User: The target is a 4'-phosphopantetheinyl transferase domain-containing protein from Porphyromonas.

Target sequence: MQLIPIEIPGILVGRFEKGSDNKREDERQRISLLLRRVFPHDTPQIGHLPSGKPILDSAHNISISHTGSYGAIYVTPSSLIPGIDIEMLSDRALRVAPRFMNEQEYEWLMSADEARRRLLATIIWSAKETAYKIFNPSDASLKRFDAALPFELPSENTLFSFELIYSDSCTGDILIPVQALCTGEFILTCACHCSHSR

Starting minibinder sequence: MKIKDLSKEELQILINHVIMLQASGRVGEIDDANISPDMREALKNFIAEHEGEYAYLGDEDDIIEAVAEKFLEEGEALLAQ

The two are predicted to dock like this:
């Protein structure tokens, strides 16, 4: 396991060598290794809510993501609800962008050159997946989240942030600050939300 | 249980879950999605029915992704009726 330095408290990202024929067992072991680095003396057990959302048997919350040879966790105090998502850079998000983007997002995406479109689509997708893990809308729709546009893409391997807006009929709009990292291989997004703020 | 047997609301929720998995290349993880037993059965039956059509792709992840695209096309067409 090789740890990837992420300068956000509670986040660990690891790169792992090829595993066995049992992909699910490999993913479970990778996440367990990351969690032991956070809690080396008394590593909590990972459970799941009926929704499939991971939980810890401790006073902490967790979000989990894995892609290719990478695993990522975000561990927070129980007063915060974390979200994390890690994606390999590909054409996937761009191909399905109309299925998760609103009209303004899609117009902004299509105004960019081809190389930037792949990156922007993957970033917005990953950010909406991160927000979904925090808010879990009952219809599972990522169109409940709107990106605040425009935002700037910095150089590779530089943390940056932008905002999503979650429209909630009872409380009005909820602003979700998302932190992101783009490497040459993957995109990472993360966010957290105070469980007492709404 | 077939996808045509789902209500429009159920089918829309299932489609939204498959979109999330498709964009991340994780359609094989649909068993972990927060969906009803009827939705899960309908999608599993759809995958079992169609995965053989894509066996020429070789890679299991490529096969499941192609089946997911077929599901989305057929599901969206059913919603439009």
């Amino acid at each position: 396991m090789q740890l990837i330095p992420i300068e956000i408290p509670g986040i660990l990202v690891g790169r792992f060598e090829k595993g066995s024929d049992n992909k699910r067992e490999d993913e479970r072991q990778r996440i367990s290794l990351l969690l032991r680095r956070v809690f080396p003396h008394d590593t909590p057990q990972i459970g799941h809510l009926p929704s499939g959302k991971p939980i810890l048997d401790s006073a902490h919350n967790i979000s989990i993501s894995h892609t290719g040879s990478y695993g990522a966790i975000y561990v927070t105090p129980s007063s915060l609800i974390p979200g994390i998502d890690i994606e390999m850079l590909s054409d996937r998000a761009l191909r399905v962008a109309p299925r998760f983007m609103n009209e303004q997002e899609y117009e902004w995406l299509m105004s960019a050159d081809e190389a930037r479109r792949r990156l922007l689509a993957t970033i917005i997708w990953s950010a909406k997946e991160t927000a979904y893990k925090i808010f879990n809308p009952s219809d599972a729709s990522l169109k409940r989240f709107d990106a605040a546009l425009p935002f700037e893409l910095p150089s590779e391997n530089t943390l940056f942030s932008f905002e999503l807006i979650y429209s909630d009929s009872c409380t009005g709009d909820i602003l979700i600050p998302v932190q992101a990292l783009c490497t040459g291989e993957f995109i990472l997004t993360c966010a957290c939300h105070c469980s007492h703020s709404r | 249980m077939k996808i045509k047997d789902l209500s429009k609301e159920e089918l829309q929720i299932l489609i939204n879950h498959v979109i999330m998995l498709q964009a991340s290349g994780r359609v094989g993880e649909i068993d972990d999605a927060n969906i009803s037993p009827d939705m899960r059965e309908a999608l599993k039956n759809f995958i079992a029915e169609h995965e053989g059509e894509y066996a020429y792709l070789g890679d299991e992840d490529d096969i499941i992704e192609a089946v997911a695209e077929k599901f989305l096309e057929e599901g969206e067409a059913l919603l439009a009726q």

Advisor: The structures here are computed rather than measured, so every effect on binding is a prediction.

User: After M20Y+D32S+L72R in the first trial, how well does this binder bind?

Advisor: Probably far less well than before. Originally, the binder's M20, in helix 1, rests against the target's W125, Y132 and L142. Its loop residue D32 grazes target R24, and its L72, in helix 3, lies against target R99. The variant cannot be placed reliably on the target, so no single mutation can be blamed. The starting design stays.

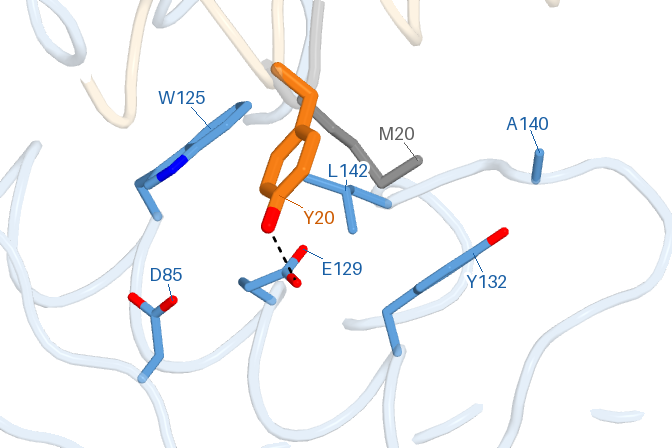
M20Y is shown near target W125, Y132 and L142, with the old side chain gray, the new one orange and target residues blue. Dashes in these pictures mark polar contacts in a single prediction; the description keeps to bonds found in a majority of the models.

User: Tell me what E69Y does to affinity for the target.

Advisor: It is predicted to raise it. In binder helix 3, E69 forms a salt bridge with target R99, whereas the tyrosine lies against target R95 and hydrogen-bonds to it. An aromatic ring with a polar tip plausibly suits that arginine. Binder R26 also trades a hydrogen bond to the backbone of target H66 for a salt bridge with target E129. E69Y is carried forward.

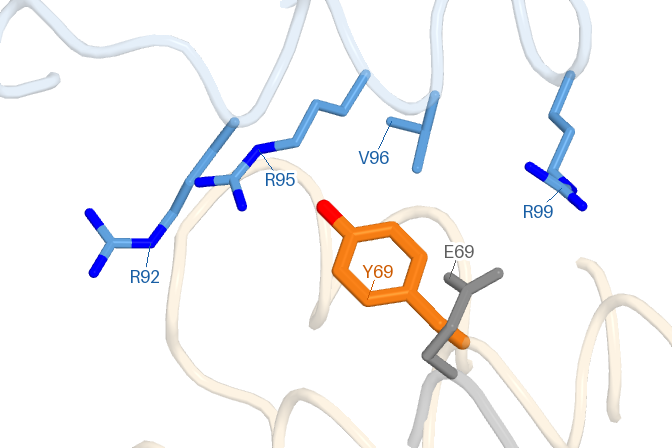
E69Y is shown with target R92, R95, V96 and R99.

User: Is the E65D+Y69F+E73D variant a weaker or stronger partner for the target?

Advisor: Apparently neither, by prediction. Along binder helix 3, D65 preserves the salt bridges to target R92 and R95. F69 loses the hydrogen bond but touches target R95 and V96, and D73 forms a salt bridge with target R99, which E73 only brushed. Gains and losses may cancel, and the set is not kept.

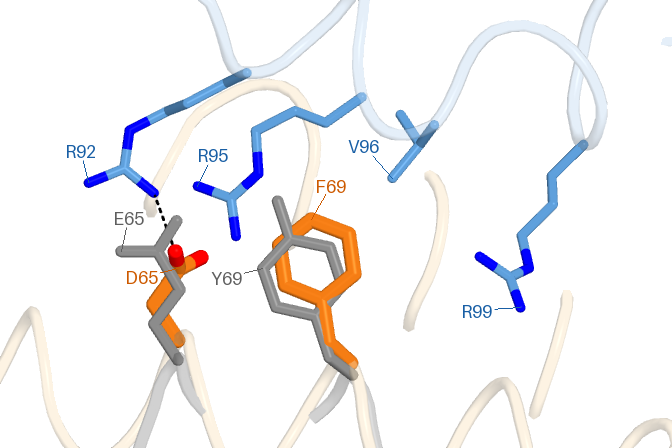
Y69F and E65D are shown with target R92, R95 and V96.

User: Would M20W+E29R+E65M hurt how this binder sticks to the target?

Advisor: Yes, it's predicted to hurt. The tryptophan retains methionine's partners and adds target K128, E129 and F145. In the binder's loop, R29 pairs with target E129, where E29 sat near the like charge of target E27. However, M65 gives up the salt bridges to target R92 and R95. That loss, or crowding by tryptophan, may outweigh the new contacts, but the trial cannot separate them.

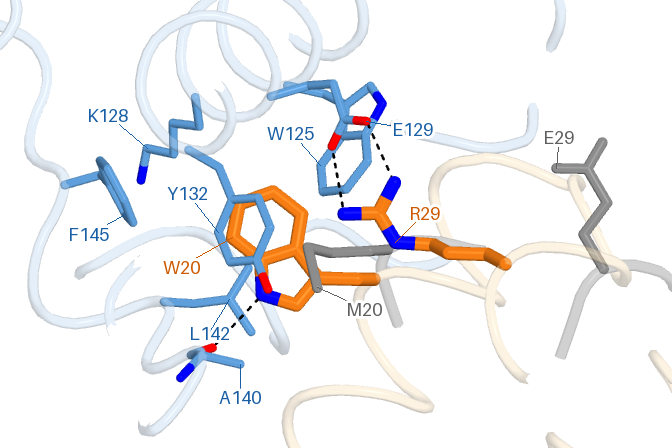
M20W and E29R are shown with target W125, K128, E129 and F145.

User: Which direction does the affinity for the target move with I19M?

Advisor: Downward, in the prediction. I19 in binder helix 1 leans on target R99. Methionine also reaches target V96, F100 and W125, while binder N16 loses touch with target S141. The contacts do not readily explain the drop, though the stiffer, branched isoleucine may seat the helix better. I19 stays.

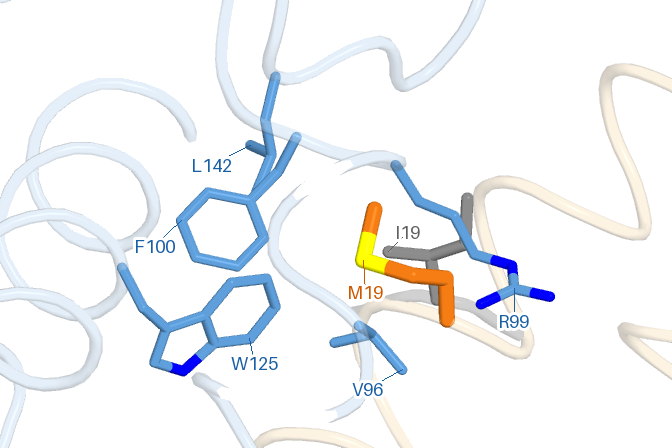
I19M is shown with target V96, R99, F100 and W125.

User: How well does the binder bind after M20R?

Advisor: Probably better than before. The arginine in helix 1 keeps methionine's packing against target Y132 and L142, though not W125, and forms a salt bridge with target E129, which binder R26 lets go. This site seems to suit a long nonpolar stem ending in a positive charge. M20R joins E69Y in the best design so far.

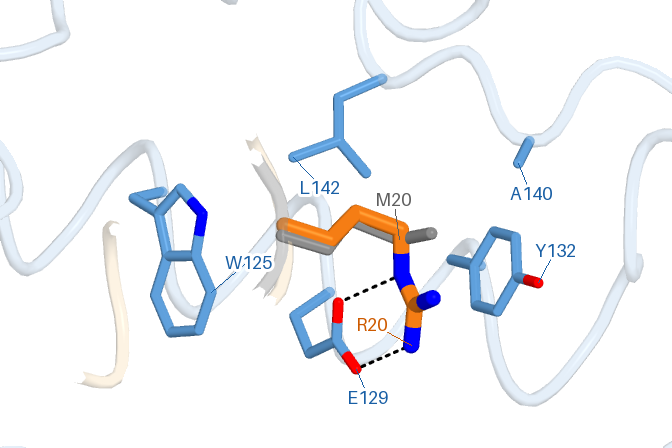
M20R is shown with target E129, Y132 and L142.

User: What does L72P do to affinity?

Advisor: It lowers predicted affinity sharply. Binder L72 rests on target R99, but proline finds no lasting partner. The binder shifts, making new loop contacts while losing the salt bridges from its D32 to target R24 and its E65 to target R95. Proline lacks the backbone hydrogen that helices rely on, so it may distort helix 3. L72 stays.

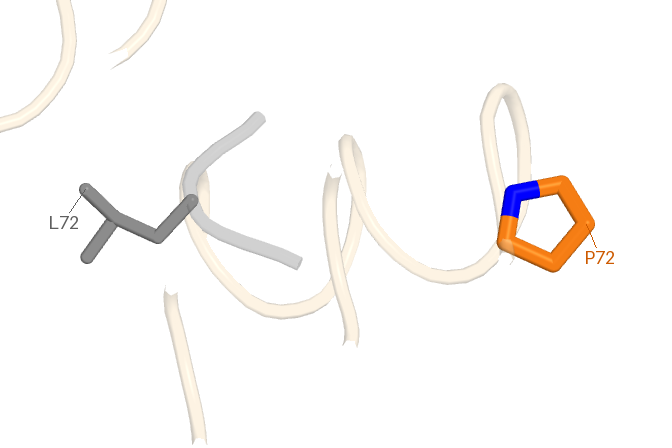
L72P is shown with the old binder laid onto the new pose and no target residue near enough to draw.

User: Does R20A make a weaker or stronger partner?

Advisor: Much weaker, it appears from the model. Alanine touches target W125 but loses the salt bridge to target E129 and the packing on Y132 and L142, and the binder changes position. This single mutation suggests that R20 anchors helix 1, and the arginine is retained.

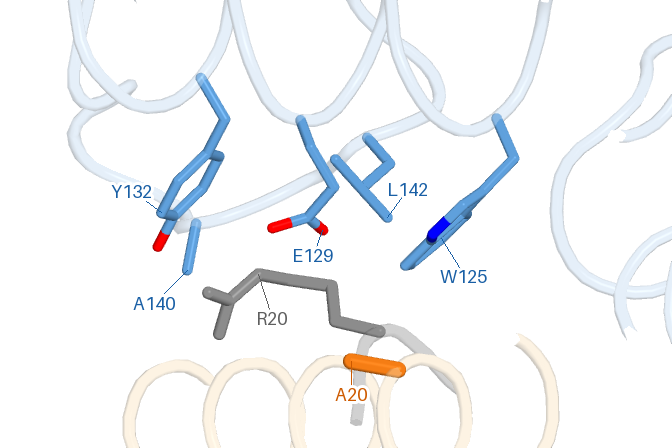
R20A is shown with target W125, E129, Y132 and L142.

User: Would R20F+E29D+L72F hurt binding?

Advisor: Yes, it's predicted to hurt badly. Binder F20 lies against target E129 and Y132 but cannot form arginine's salt bridge. Binder D29 gains a bridge to target R24, and F72 rests on target R99 as leucine did. Losing R20 is the likeliest cause, given the alanine result, although it is not isolated here.

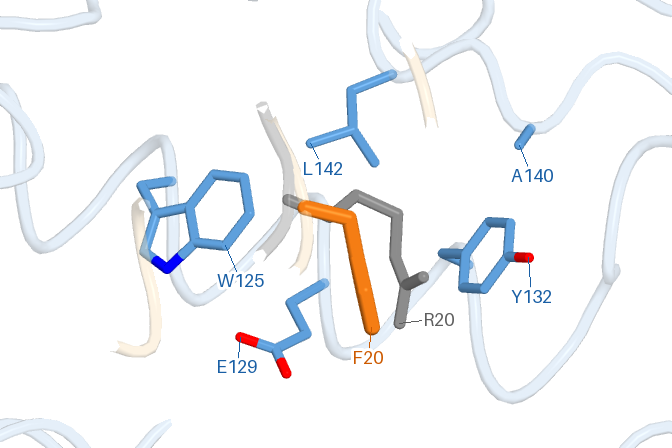
R20F is shown with target E129 and Y132.

User: Which way does affinity move with A23E?

Advisor: Steeply downward, by prediction. A23 in binder helix 1 sits against target W125, and with glutamate no dependable bound arrangement emerges. The likely reason is that a larger, charged side chain does not fit where a methyl group meets the ring. A23 stays.

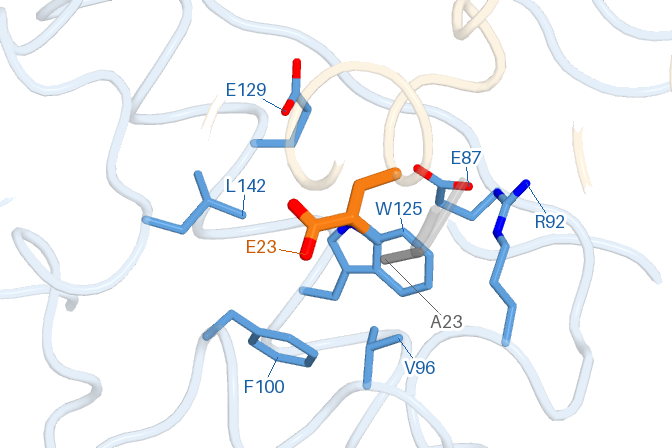
A23E is shown with target E87, W125 and E129.

User: After D32L+L72I+E76R, how well does it bind?

Advisor: Probably far less well than the best design so far. Binder L32 forfeits the loop's salt bridge to target R24, while I72 still touches target R99. In binder helix 3, E76R turns a salt bridge with that same arginine into a meeting of positive charges. Either charge change could account for the loss.

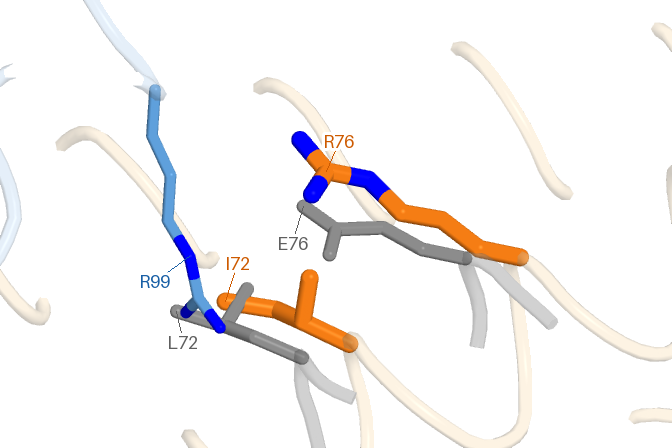
E76R and L72I are shown with target R99.

User: Tell me what H17Y+Y69R+L72R does to affinity.

Advisor: It is expected to lower it greatly. H17 in binder helix 1 packs against target A140, which tyrosine only skims. Binder R69 loses the hold Y69 had on target R95 and V96, and R72 puts a positive charge beside target R99. Repulsion from this arginine-rich patch is a reasonable inference, though each mutation's share is unknown.

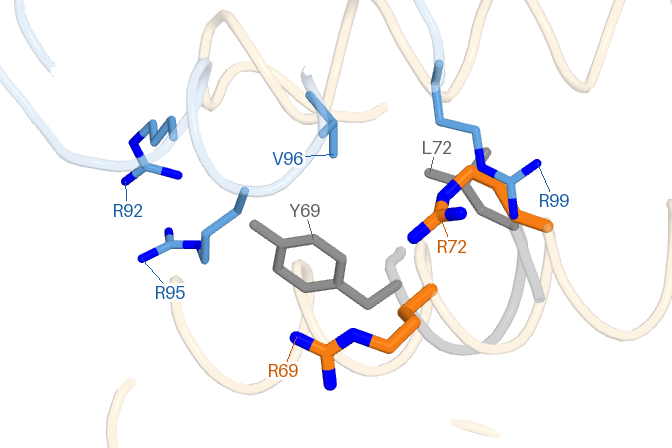
Y69R and L72R are shown with target R95, V96 and R99.

User: Is the I13R+I19N+E65K variant a weaker or stronger partner?

Advisor: Far weaker, the prediction suggests. Beforehand, I13 and I19 in binder helix 1 contact target D139 and R99 respectively, and binder E65 pairs with target R95. The variant has no trustworthy placement, so its contacts cannot be read. Lost nonpolar packing and the reversed charge may both contribute.

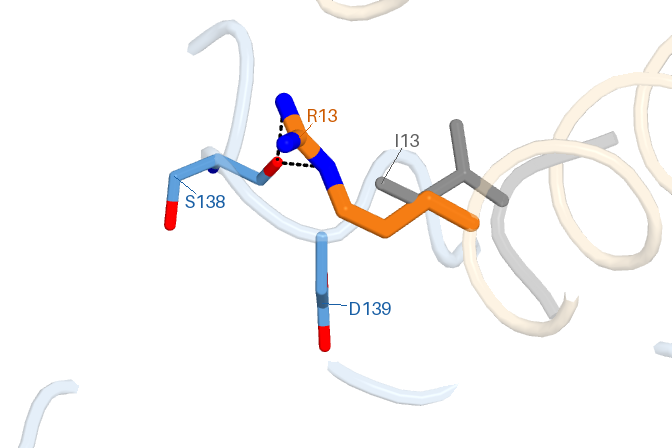
I13R is shown with target S138 and D139.

User: Would E73L hurt how the binder sticks?

Advisor: No, it is predicted to have no real effect. At this helix 3 position, glutamate and leucine both hardly reach target R99. Binder Y69 and L72 lose contacts with target R95 and R99, while binder E65 gains one with target R92, apparently at little net cost. The mutation is not kept.

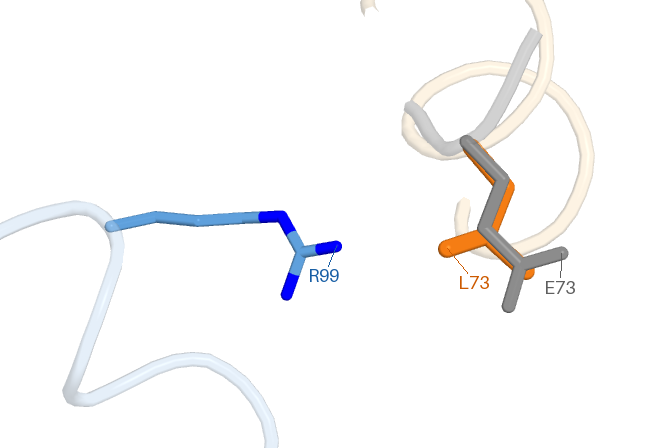
E73L is shown with target R99.

User: Which direction does affinity move with I13V?

Advisor: Nowhere; the computed affinity stays about where it was. Valine touches target D139 just as isoleucine does, so a smaller branched side chain seems sufficient. Binder Y69 loses its hydrogen bond to target R95, again without evident penalty. I13 stays.

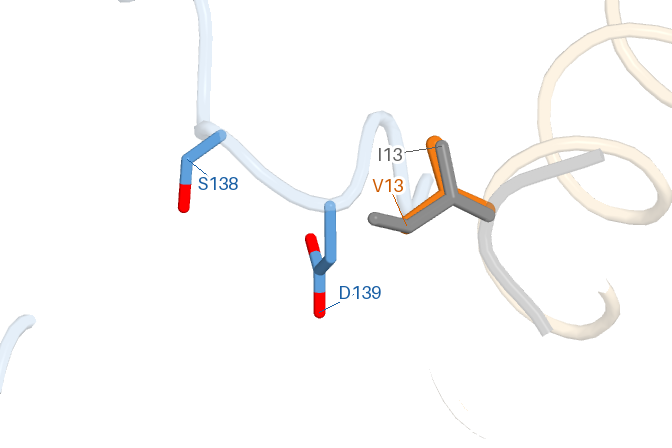
I13V is shown with target S138 and D139.

User: How well does it bind after I13V+I19M+D32G?

Advisor: Probably much less well than before. Binder V13 still meets target D139, and M19 spreads from target R99 onto V96, F100, W125 and L142. Binder G32 loses the salt bridge to target R24. Since I13V alone is neutral and I19M alone is unfavorable in an earlier design, methionine probably contributes, and glycine may add to the damage by loosening the loop.

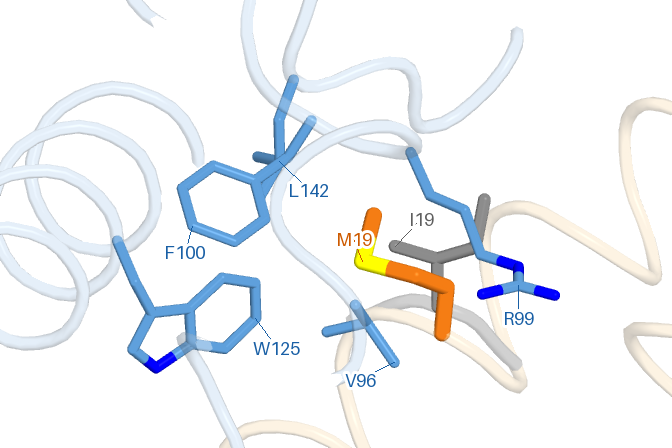
I19M is shown with target V96, R99, F100, W125 and L142.

User: What does E29D+Y56H+E73D do to affinity?

Advisor: It raises it, according to the prediction. Binder D29 exchanges an unfavorable neighbor, target E27, for a salt bridge with target R24. Binder D73 bridges to target R99, which E73 scarcely reached, although binder E65 loses its bridge to target R95. Position 56, in binder helix 2, makes no stable contact either way. The shorter acids may place their charges better, but none of these mutations is tested alone. All three are carried forward.

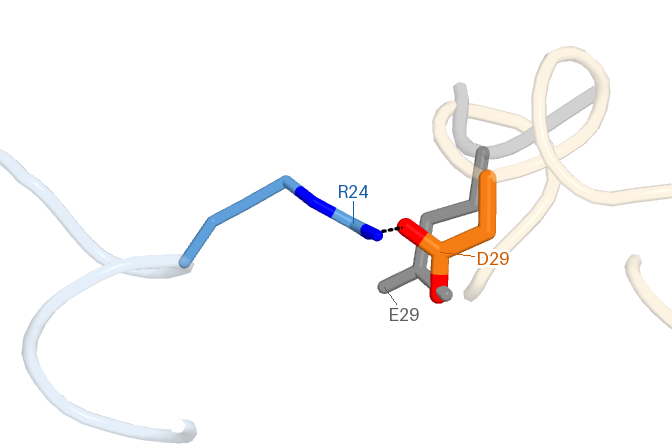
E29D is shown with target R24.

User: Which design is best overall?

Advisor: The one carrying M20R+E29D+Y56H+E69Y+E73D. It is predicted to bind far better than the start, and its interface is modeled with confidence.

Final sequence: MKIKDLSKEELQILINHVIRLQASGRVGDIDDANISPDMREALKNFIAEHEGEYAHLGDEDDIIEAVAYKFLDEGEALLAQ

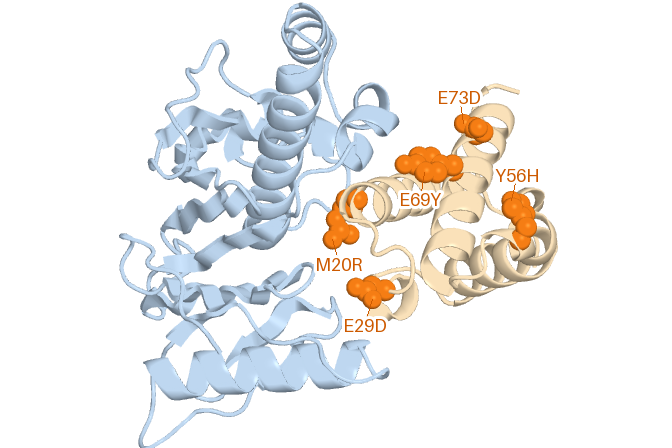
The final complex is shown with the target pale blue, the binder pale orange and side chains that differ from the start as orange spheres.

User: What does this target want from a binder?

Advisor: The predictions favor a closely fitted helix 1. Binder position 20 does best with arginine, which pairs with target E129 while lying against Y132 and L142. Position 23 favors small alanine over glutamate beside target W125, position 19 prefers isoleucine to methionine, and position 13 accepts isoleucine or valine. Binder N16 and H17 meet the target loop around A140.

Along helix 3, they favor acids at 65, 73 and 76, an aromatic ring at 69 and leucine at 72, facing target R92, R95 and R99, though 73 also tolerates leucine. In the binder's loop, they favor aspartates at 29 and 32 beside target R24.

They argue against replacing R20 with a nonpolar residue or putting proline at 72. Combined mutations also suggest avoiding positive charges opposite the target's arginines and keeping D32. Extra contacts alone do not ensure better predicted binding, as I19M shows.